# Side-chain choices in a minibinder against a DUF4145 protein

The target is a DUF4145 domain-containing protein from Pseudomonadota, and the binder is an 81-residue minibinder.

Target sequence: MKPKDLVLTNYNDMVTMFHQESDRGAAVLAGSYVENLLGSYLVYCMEDKSLKEKVFSSNGPLSSFSQRIEIAQAFGHIDKKTANKLDLIRKIRNHFAHHPFDASFEDSPVKDWANNLFSLMDWRDEQGLIKLSMTPRVSYLISCGYFSALTHIKMEEARP

Starting binder sequence: MKTVRVRVPNTKKTRDFAEHLMEGLYIALYFLIKELYWEPDEDDENYIILTVKINGSEAKKEALQKALQKIMDDIAYGRYD

Co-folded model of the target and the binder:
């Protein structure tokens, strides 16, 4: 799925699917959505956009989520705090992809990563984590939603 | 029902972010949110009001109020990367 093929209204349709999906399905769909948007943002940041297809090719420098995070941070497009949060999203998505039968949001390491991801967001009140009856699954999904919104704003700012 | 209201400067950036944030909030908090929208402040069009109506406790409303106000303020005043 190319980054530009995802629009926010299509994300609402994906939400309906998420609530019907297993933990693995939800984790992979939401995480891949963020990965795709980060890719689109990096295209907007490129000086020579004619290289778009080459950089996303299977051996290209922007073919993976980790490469996109690293390049975005290295060139100052995201700061270290944002890169660390995106890396937690990447770890959760990849864990479910590699453990199709025994990964769960309620088990380590996913539970711990999701809780750290939520604790890294700036919207905690002075009493700690947001008291919205958050589960690790919900914490992951809200983080994916937040970073999707942030990436859209950054793309608008980078639009030539 | 509890109502969260977040007021921030009315700019293309804050309006666009509010639209995208609303999508993410629906995704994550579907079980809690009854209504979600933004509109220009009737008293001063230089501001917008993001409104979230939830089916929850006063404690949940206060937590969401603080979190959303901080997020929107950070966007409005450039405190992000």
């Amino acid at each position: 799925m190319k980054p530009k093929d995802l629009v926010l209204t299509n994300y609402n349709d994906m939400v309906t699917m998420f609530h019907q999906e297993s933990d693995r399905g939800a984790a992979v769909l939401a995480g891949s959505y963020v990965e795709n948007l980060l890719g689109s943002y990096l295209v907007y940041c490129m000086e020579d956009k004619s290289l778009k297809e080459k950089v996303f090719s299977s051996n290209g420098p922007l073919s993976s989520f980790s490469q996109r995070i690293e390049i975005a941070q290295a060139f100052g497009h995201i700061d270290k705090k944002t890169a660390n949060k995106l890396d937690l999203i990447r770890k959760i998505r990849n864990h479910f992809a590699h453990h199709p039968f025994d990964a769960s949001f309620e088990d380590s390491p996913v539970k711990d990563w999701a809780n750290n991801l939520f604790s890294l967001m700036d919207w905690r009140d002075e009493q700690g984590l947001i008291k919205l009856s958050m589960t690790p699954r919900v914490s992951y999904l809200i983080s994916c939603g937040y970073f999707s919104a942030l990436t859209h704003i950054k793309m608008e700012e980078a639009r030539p | 029902m509890k109502t969260v209201r977040v007021r921030v400067p009315n700019t293309k950036k804050t309006r666009d972010f509010a639209e995208h944030l609303m999508e993410g909030l629906y995704i994550a908090l579907y079980f809690l949110i009854k209504e979600l929208y933004w509109e220009p402040d009737e008293d001063d069009e230089n501001y917008i009001i993001l409104t979230v109506k939830i089916n929850g406790s006063e404690a949940k409303k206060e937590a969401l109020q603080k979190a959303l106000q901080k997020i929107m303020d950070d966007i409005a005043y450039g405190r992000y990367d």

The target site is mostly helical. Its largely hydrophobic surface includes Y11, M14, V15 and F18, along with a helix face running from V138 to I153. Charged residues such as D79, K154, E156 and E157 also line the site.

All structures and outcomes here are computed predictions, untested by experiment. Each candidate is made from the running best, initially the starting binder, and its mutations carry forward only if it ranks higher.

## 1. V6I+H20F

Does V6I+H20F hurt the binder's predicted binding?

Result: Yes, it hurts, and the starting binder remains the running best.

Binder H20, in the first helix, rests against target A149 and H152, while strand residue V6 has no lasting target contact. The mutant cannot be placed reliably on the target. A rigid, nonpolar phenyl ring may suit position 20 poorly, but V6I could also disturb the binder's fold.

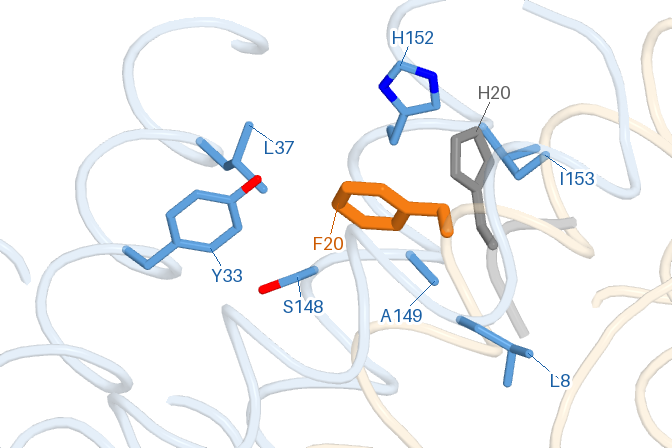
H20F near target A149 and H152, with the old side chain gray, the new one orange and target residues blue. These views use one predicted model apiece and draw its polar contacts as dashes; only those that persist from model to model count as bonds in the text.

## 2. Y26G+D81N

Is Y26G+D81N likely to make the binder stickier toward the target?

Result: Yes, it is predicted to be stickier and becomes the running best.

The binder's terminal D81 touches target D79 and has a backbone hydrogen bond to T82. N81 keeps both, adding contact with I78, a backbone-to-backbone hydrogen bond with D79 and a hydrogen bond to K154. Removing a negative charge beside D79 plausibly eases repulsion.

In the first helix, Y26G gives up a faint contact with target V15. The binder also shifts, bringing its F31 onto target V138 and its I75 and Y80 onto target I153. Either mutation could contribute.

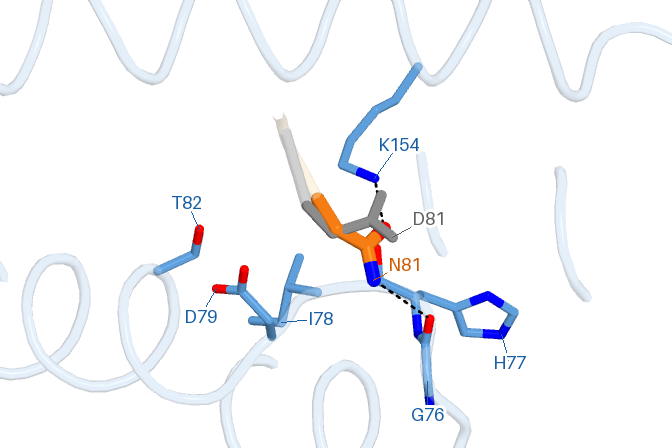
D81N with target I78, D79, T82 and K154.

## 3. L21V+K60Y

Is it correct to say that L21V+K60Y outperforms the running best in modelled binding?

Result: No, it underperforms and is set aside.

Binder L21 grazes target A149, whereas valine makes no lasting contact. In the second helix, Y60 sits more fully against target L132 than lysine does. Elsewhere, binder F17 loses target L150 and binder F31 loses target V138. Valine, shorter and less favorable in helices, may loosen the first helix's fit, though K60Y could share responsibility.

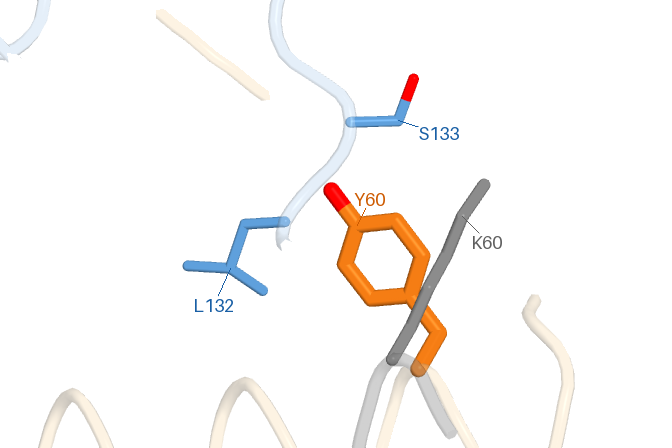
K60Y with target L132 and S133.

## 4. E23M+G26Y

Is the E23M+G26Y variant predicted to bind less well than the running best?

Result: No, it ranks far better, and both mutations carry forward.

Binder E23 only brushes target Y11, but methionine lies against both Y11 and M14. Tyrosine, back at binder position 26, reaches target Y11 and V15. Binder K60, A67 and I71 also gain contacts with target L132, L120 and F118, respectively. The pair probably helps by covering a hydrophobic patch where the binder previously offered an acid and a glycine.

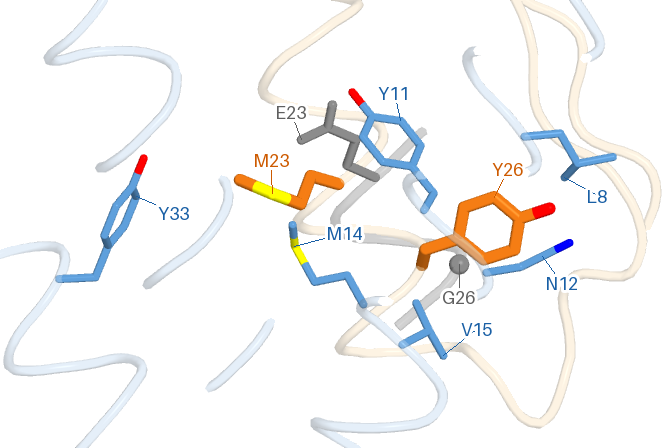
E23M+G26Y with target Y11, M14 and V15.

## 5. L21F+M23K

Does L21F+M23K push the predicted affinity up or down?

Result: Up, making this the running best.

Binder L21 skims target Y146 and A149, while the larger F21 settles against G145 and Y146. Glycine has no side chain, so G145 plausibly leaves room for a ring. Binder K23 retains the contacts with target Y11 and M14, probably through its hydrocarbon stem, and adds a backbone hydrogen bond to Y11. The pair wins although binder Y80 loses packing against target E157.

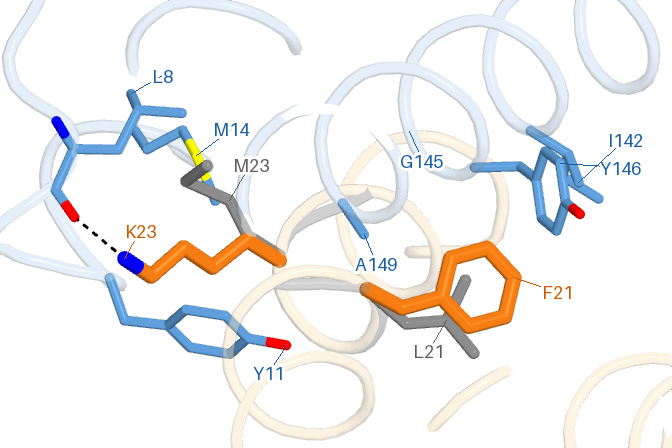
L21F+M23K with target Y11, M14, G145 and Y146.

## 6. Y30H+I75K

Would Y30H+I75K help or hurt the modelled interaction?

Result: Hurt, by a large margin, so neither mutation is kept.

In the running best, loop residue Y30 covers target V15 and H19, and second-helix residue I75 meets target I153. The mutant has no dependable bound structure. Putting a charge against hydrophobic I153 is a plausible cause, although the smaller, more polar ring at position 30 may also matter.

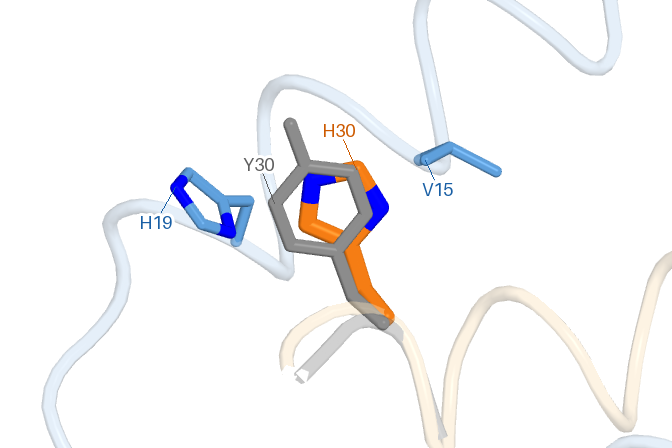
Y30H with target V15 and H19.

## 7. I27V+K66E

Does I27V+K66E hurt the binder's binding?

Result: No, predicted binding is essentially unchanged, and the running best stands.

Valine at binder position 27 still reaches target F18 despite having one carbon fewer. In the second helix, K66 only grazes target W123, and E66 makes no persistent contact. The charge reversal seems too peripheral to matter much.

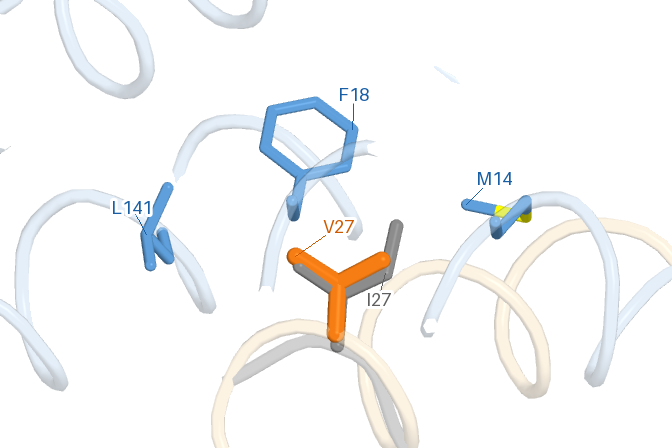
I27V with target M14, F18 and L141.

## 8. F17R+A59G

Is F17R+A59G likely to make the binder stickier?

Result: No, it is predicted to be far less sticky and is dropped.

Binder F17 projects from the first helix onto target Y146, A149, L150 and I153. Arginine would bring a charge into this hydrophobic cluster, which may explain why no reliable complex emerges. Binder A59 has no regular target contact, but glycine there could destabilize the second helix.

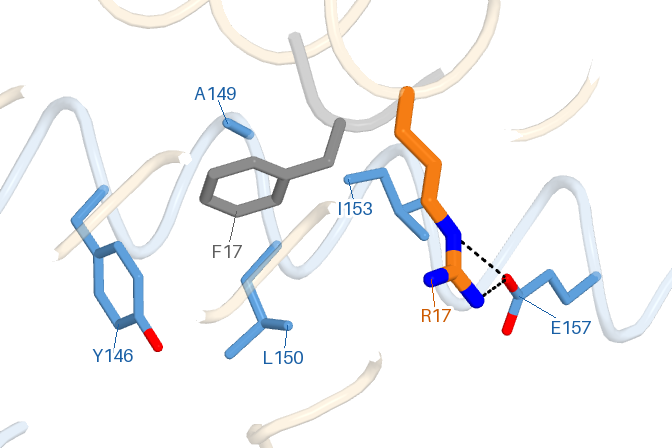
F17R with target Y146, A149, L150 and I153.

## 9. Y26A+Y80F

Is it fair to say that Y26A+Y80F outperforms the running best in predicted binding?

Result: No, performance is on par, so nothing carries forward.

Alanine at binder position 26 keeps only faint contact with target Y11 and V15. Near the binder's end, F80 stays against target L150 but loses I153 and, lacking a hydroxyl, the hydrogen bond to E157. The contacts do not explain why these losses cost so little.

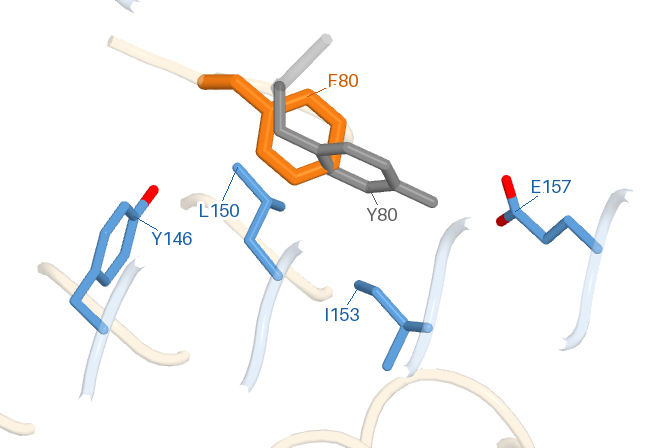
Y80F with target L150, I153 and E157.

## 10. F17W+A63M

Is the F17W+A63M variant expected to bind less well than the running best?

Result: Yes, far less well, and it is discarded.

Binder W17 touches the same target residues as F17. In the second helix, A63M trades glancing contacts with target L120 and W123 for packing against L132. Farther away, binder K23 loses target M14, and binder N81 loses packing against I78 and D79. Extra bulk at either mutated position may nudge the binder out of its fit.

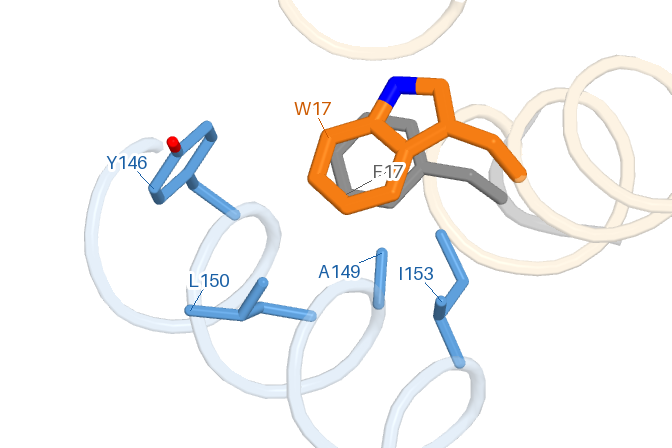
F17W with target Y146, A149, L150 and I153.

## 11. Y26L+E62K

Does Y26L+E62K move the computed affinity up or down?

Result: Neither direction, it seems, and the running best stays.

Leucine at binder position 26 holds on to target Y11 but gives up V15, suggesting that an aromatic ring is optional here. Position 62, in the binder's second helix, makes no sustained target contact with either charge.

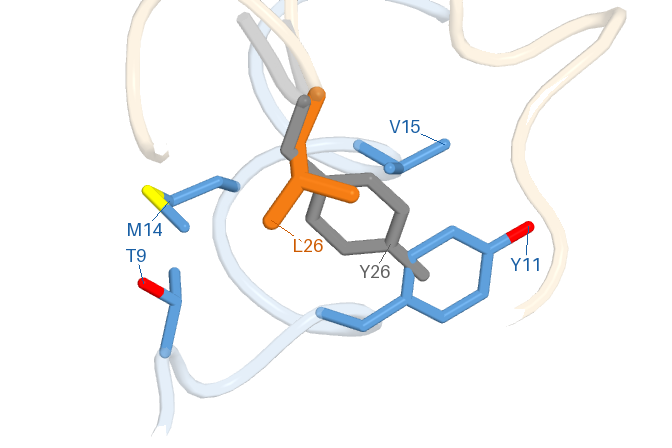
Y26L with target Y11 and V15.

## 12. K23E+L29I

Would K23E+L29I help or hurt the interaction with the target?

Result: Hurt, according to the prediction, so the binder keeps K23 and L29.

Binder E23 still lies against target Y11 and M14 but lacks the backbone hydrogen bond to Y11. In the following loop, I29 retains target V138 and loses I142. An acid beside a hydrophobic patch and poorer loop packing are both plausible costs.

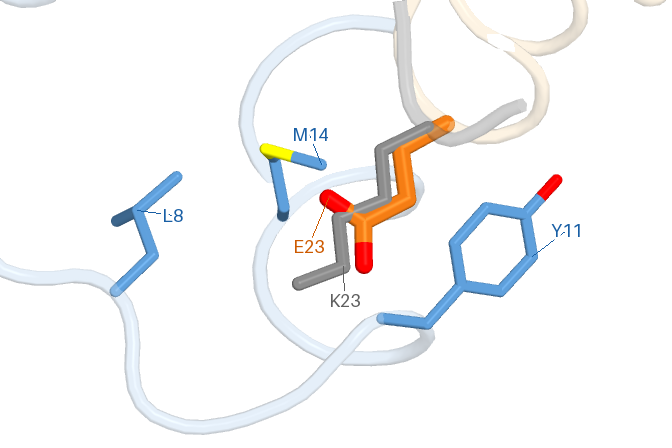
K23E with target L8, Y11 and M14.

## 13. H20M+I27V

Does H20M+I27V weaken predicted binding?

Result: No, it is essentially unchanged, and the running best holds.

Binder M20 preserves histidine's contacts with target A149 and H152 and adds S148. Binder V27 keeps target F18 and also meets V15. These additions bring no clear gain. Flexible methionine may fit position 20 more easily than the phenylalanine of candidate 1, though neither is tested alone.

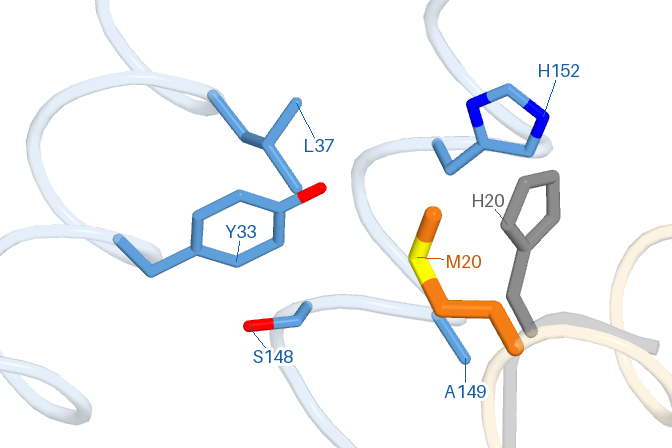
H20M with target S148, A149 and H152.

## 14. K12R+Y30A

Is K12R+Y30A likely to make the binder stickier?

Result: No, it is predicted to be about as sticky and is not adopted.

Arginine preserves the salt bridge from binder position 12 to target E156. Binder A30 keeps target H19 but loses V15, while binder I27 gains target L141. A large ring at position 30 thus appears dispensable, which points toward I75K as the likelier problem in candidate 6.

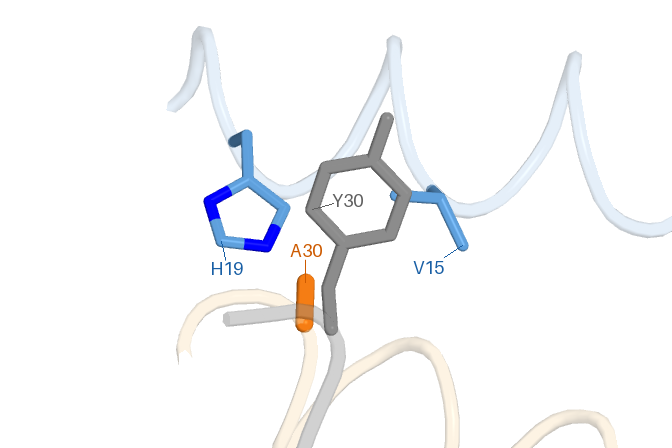
Y30A with target V15 and H19.

## 15. K23M+K60Q

Is it correct to say that K23M+K60Q outperforms the running best in modelled binding?

Result: No, the two are on par, and the running best remains.

Binder M23 covers target Y11 and M14 without the backbone hydrogen bond. Binder Q60 picks up target L132, while binder A67 loses target L120. Methionine and lysine look about equally suitable at position 23, hinting that L21F supplies much of the gain in candidate 5.

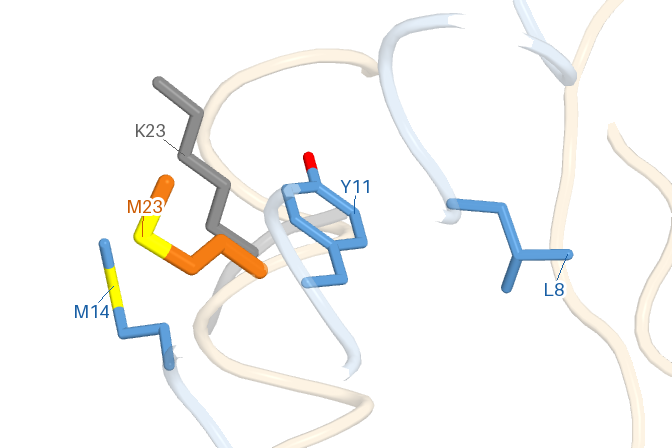
K23M with target L8, Y11 and M14.

## 16. F17Y+E62L

Is the F17Y+E62L variant predicted to bind less well than the running best?

Result: Yes, far less well, and both mutations are left behind.

No trustworthy bound arrangement emerges. Tyrosine adds only a hydroxyl to binder F17, but burying that group among target Y146, A149, L150 and I153 could be costly. Binder E62 has no stable target contact and tolerates lysine in candidate 11, making F17Y the stronger suspect.

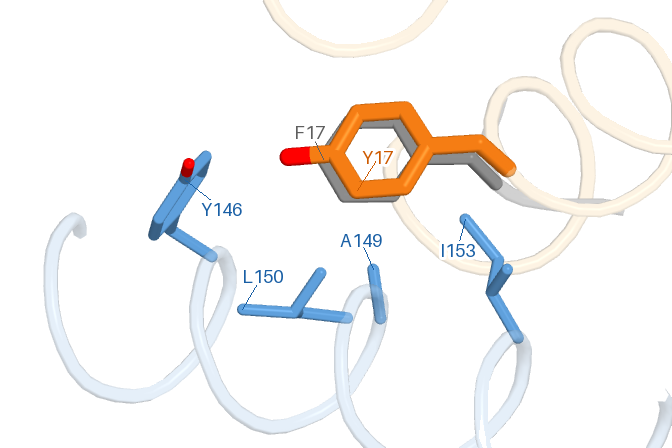
F17Y with target Y146, A149, L150 and I153.

## 17. M22F+K66R

Does M22F+K66R push the expected affinity up or down?

Result: Apparently neither, so the running best is retained.

Binder M22 leans on target Y11, while phenylalanine only skims it. In the second helix, R66 makes fuller contact with target W123 than lysine does. The two changes may offset each other, or both may be minor.

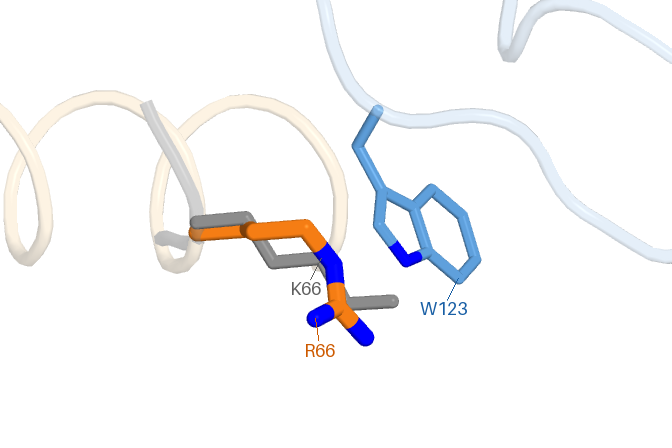
K66R with target W123.

## 18. F17D+K23W

Would F17D+K23W help or hurt the predicted interaction?

Result: Hurt, severely, and the running best is unchanged.

The mutant's position on the target is uncertain. Aspartate replaces the binder ring that covers target Y146, A149, L150 and I153 with a short, charged group, probably sacrificing that packing. Tryptophan at binder position 23 might also crowd target Y11 and M14, where lysine fits.

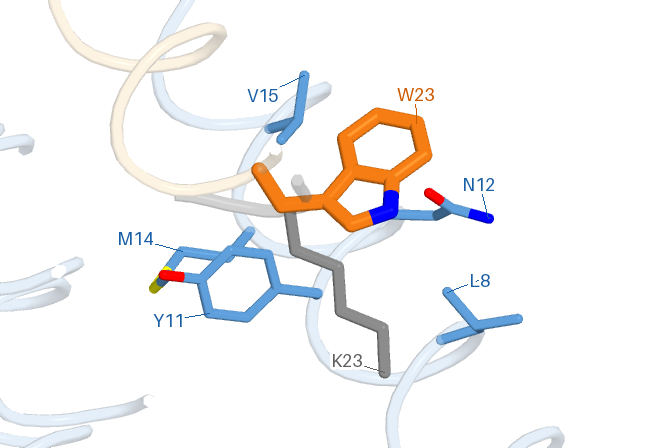
K23W with target Y11, M14 and V15.

## The overall best

Candidate 5 is the overall best, ranking far above the start with a confidently predicted interface. Its net mutations are L21F+E23K+D81N, since position 26 returns to tyrosine.

Final binder sequence: MKTVRVRVPNTKKTRDFAEHFMKGLYIALYFLIKELYWEPDEDDENYIILTVKINGSEAKKEALQKALQKIMDDIAYGRYN

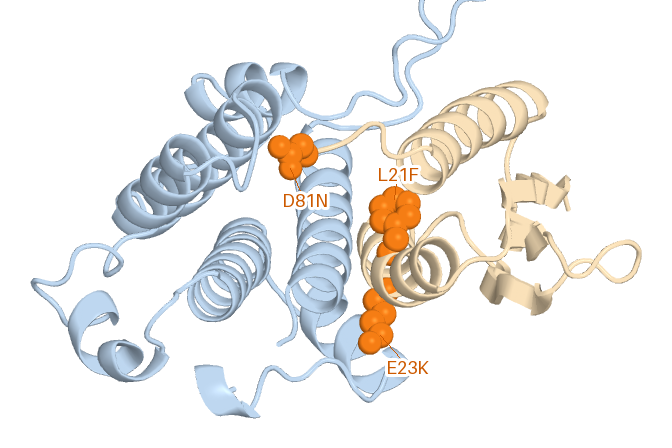
The whole final complex, with the target pale blue, the binder pale orange and the side chains of L21F+E23K+D81N as orange spheres.

## What does this target want from a binder?

The predictions favor a first helix with closely fitting hydrophobic side chains: F17 against target Y146, A149, L150 and I153, and F21 against G145 and Y146. At binder position 23, they favor a long, flexible lysine or methionine over target Y11 and M14. Binder I27, A28 and L29 extend the nonpolar surface across target F18, V138, L141 and I142, and I75 meets target I153.

Among polar contacts, the favored design places neutral N81 beside target D79 and K154, and a positive residue at position 12 opposite target E156. Binder positions 26 and 30 accept smaller side chains, and positions 20, 22, 27, 66 and 80 tolerate some substitution.

Above all, the predictions argue against replacing binder F17: every candidate with arginine, tryptophan, tyrosine or aspartate there ranks far worse. They also suggest avoiding lysine at 75, glutamate at 23, valine at 21 and phenylalanine at 20. Because every candidate pairs two mutations, these preferences for individual positions remain inferences.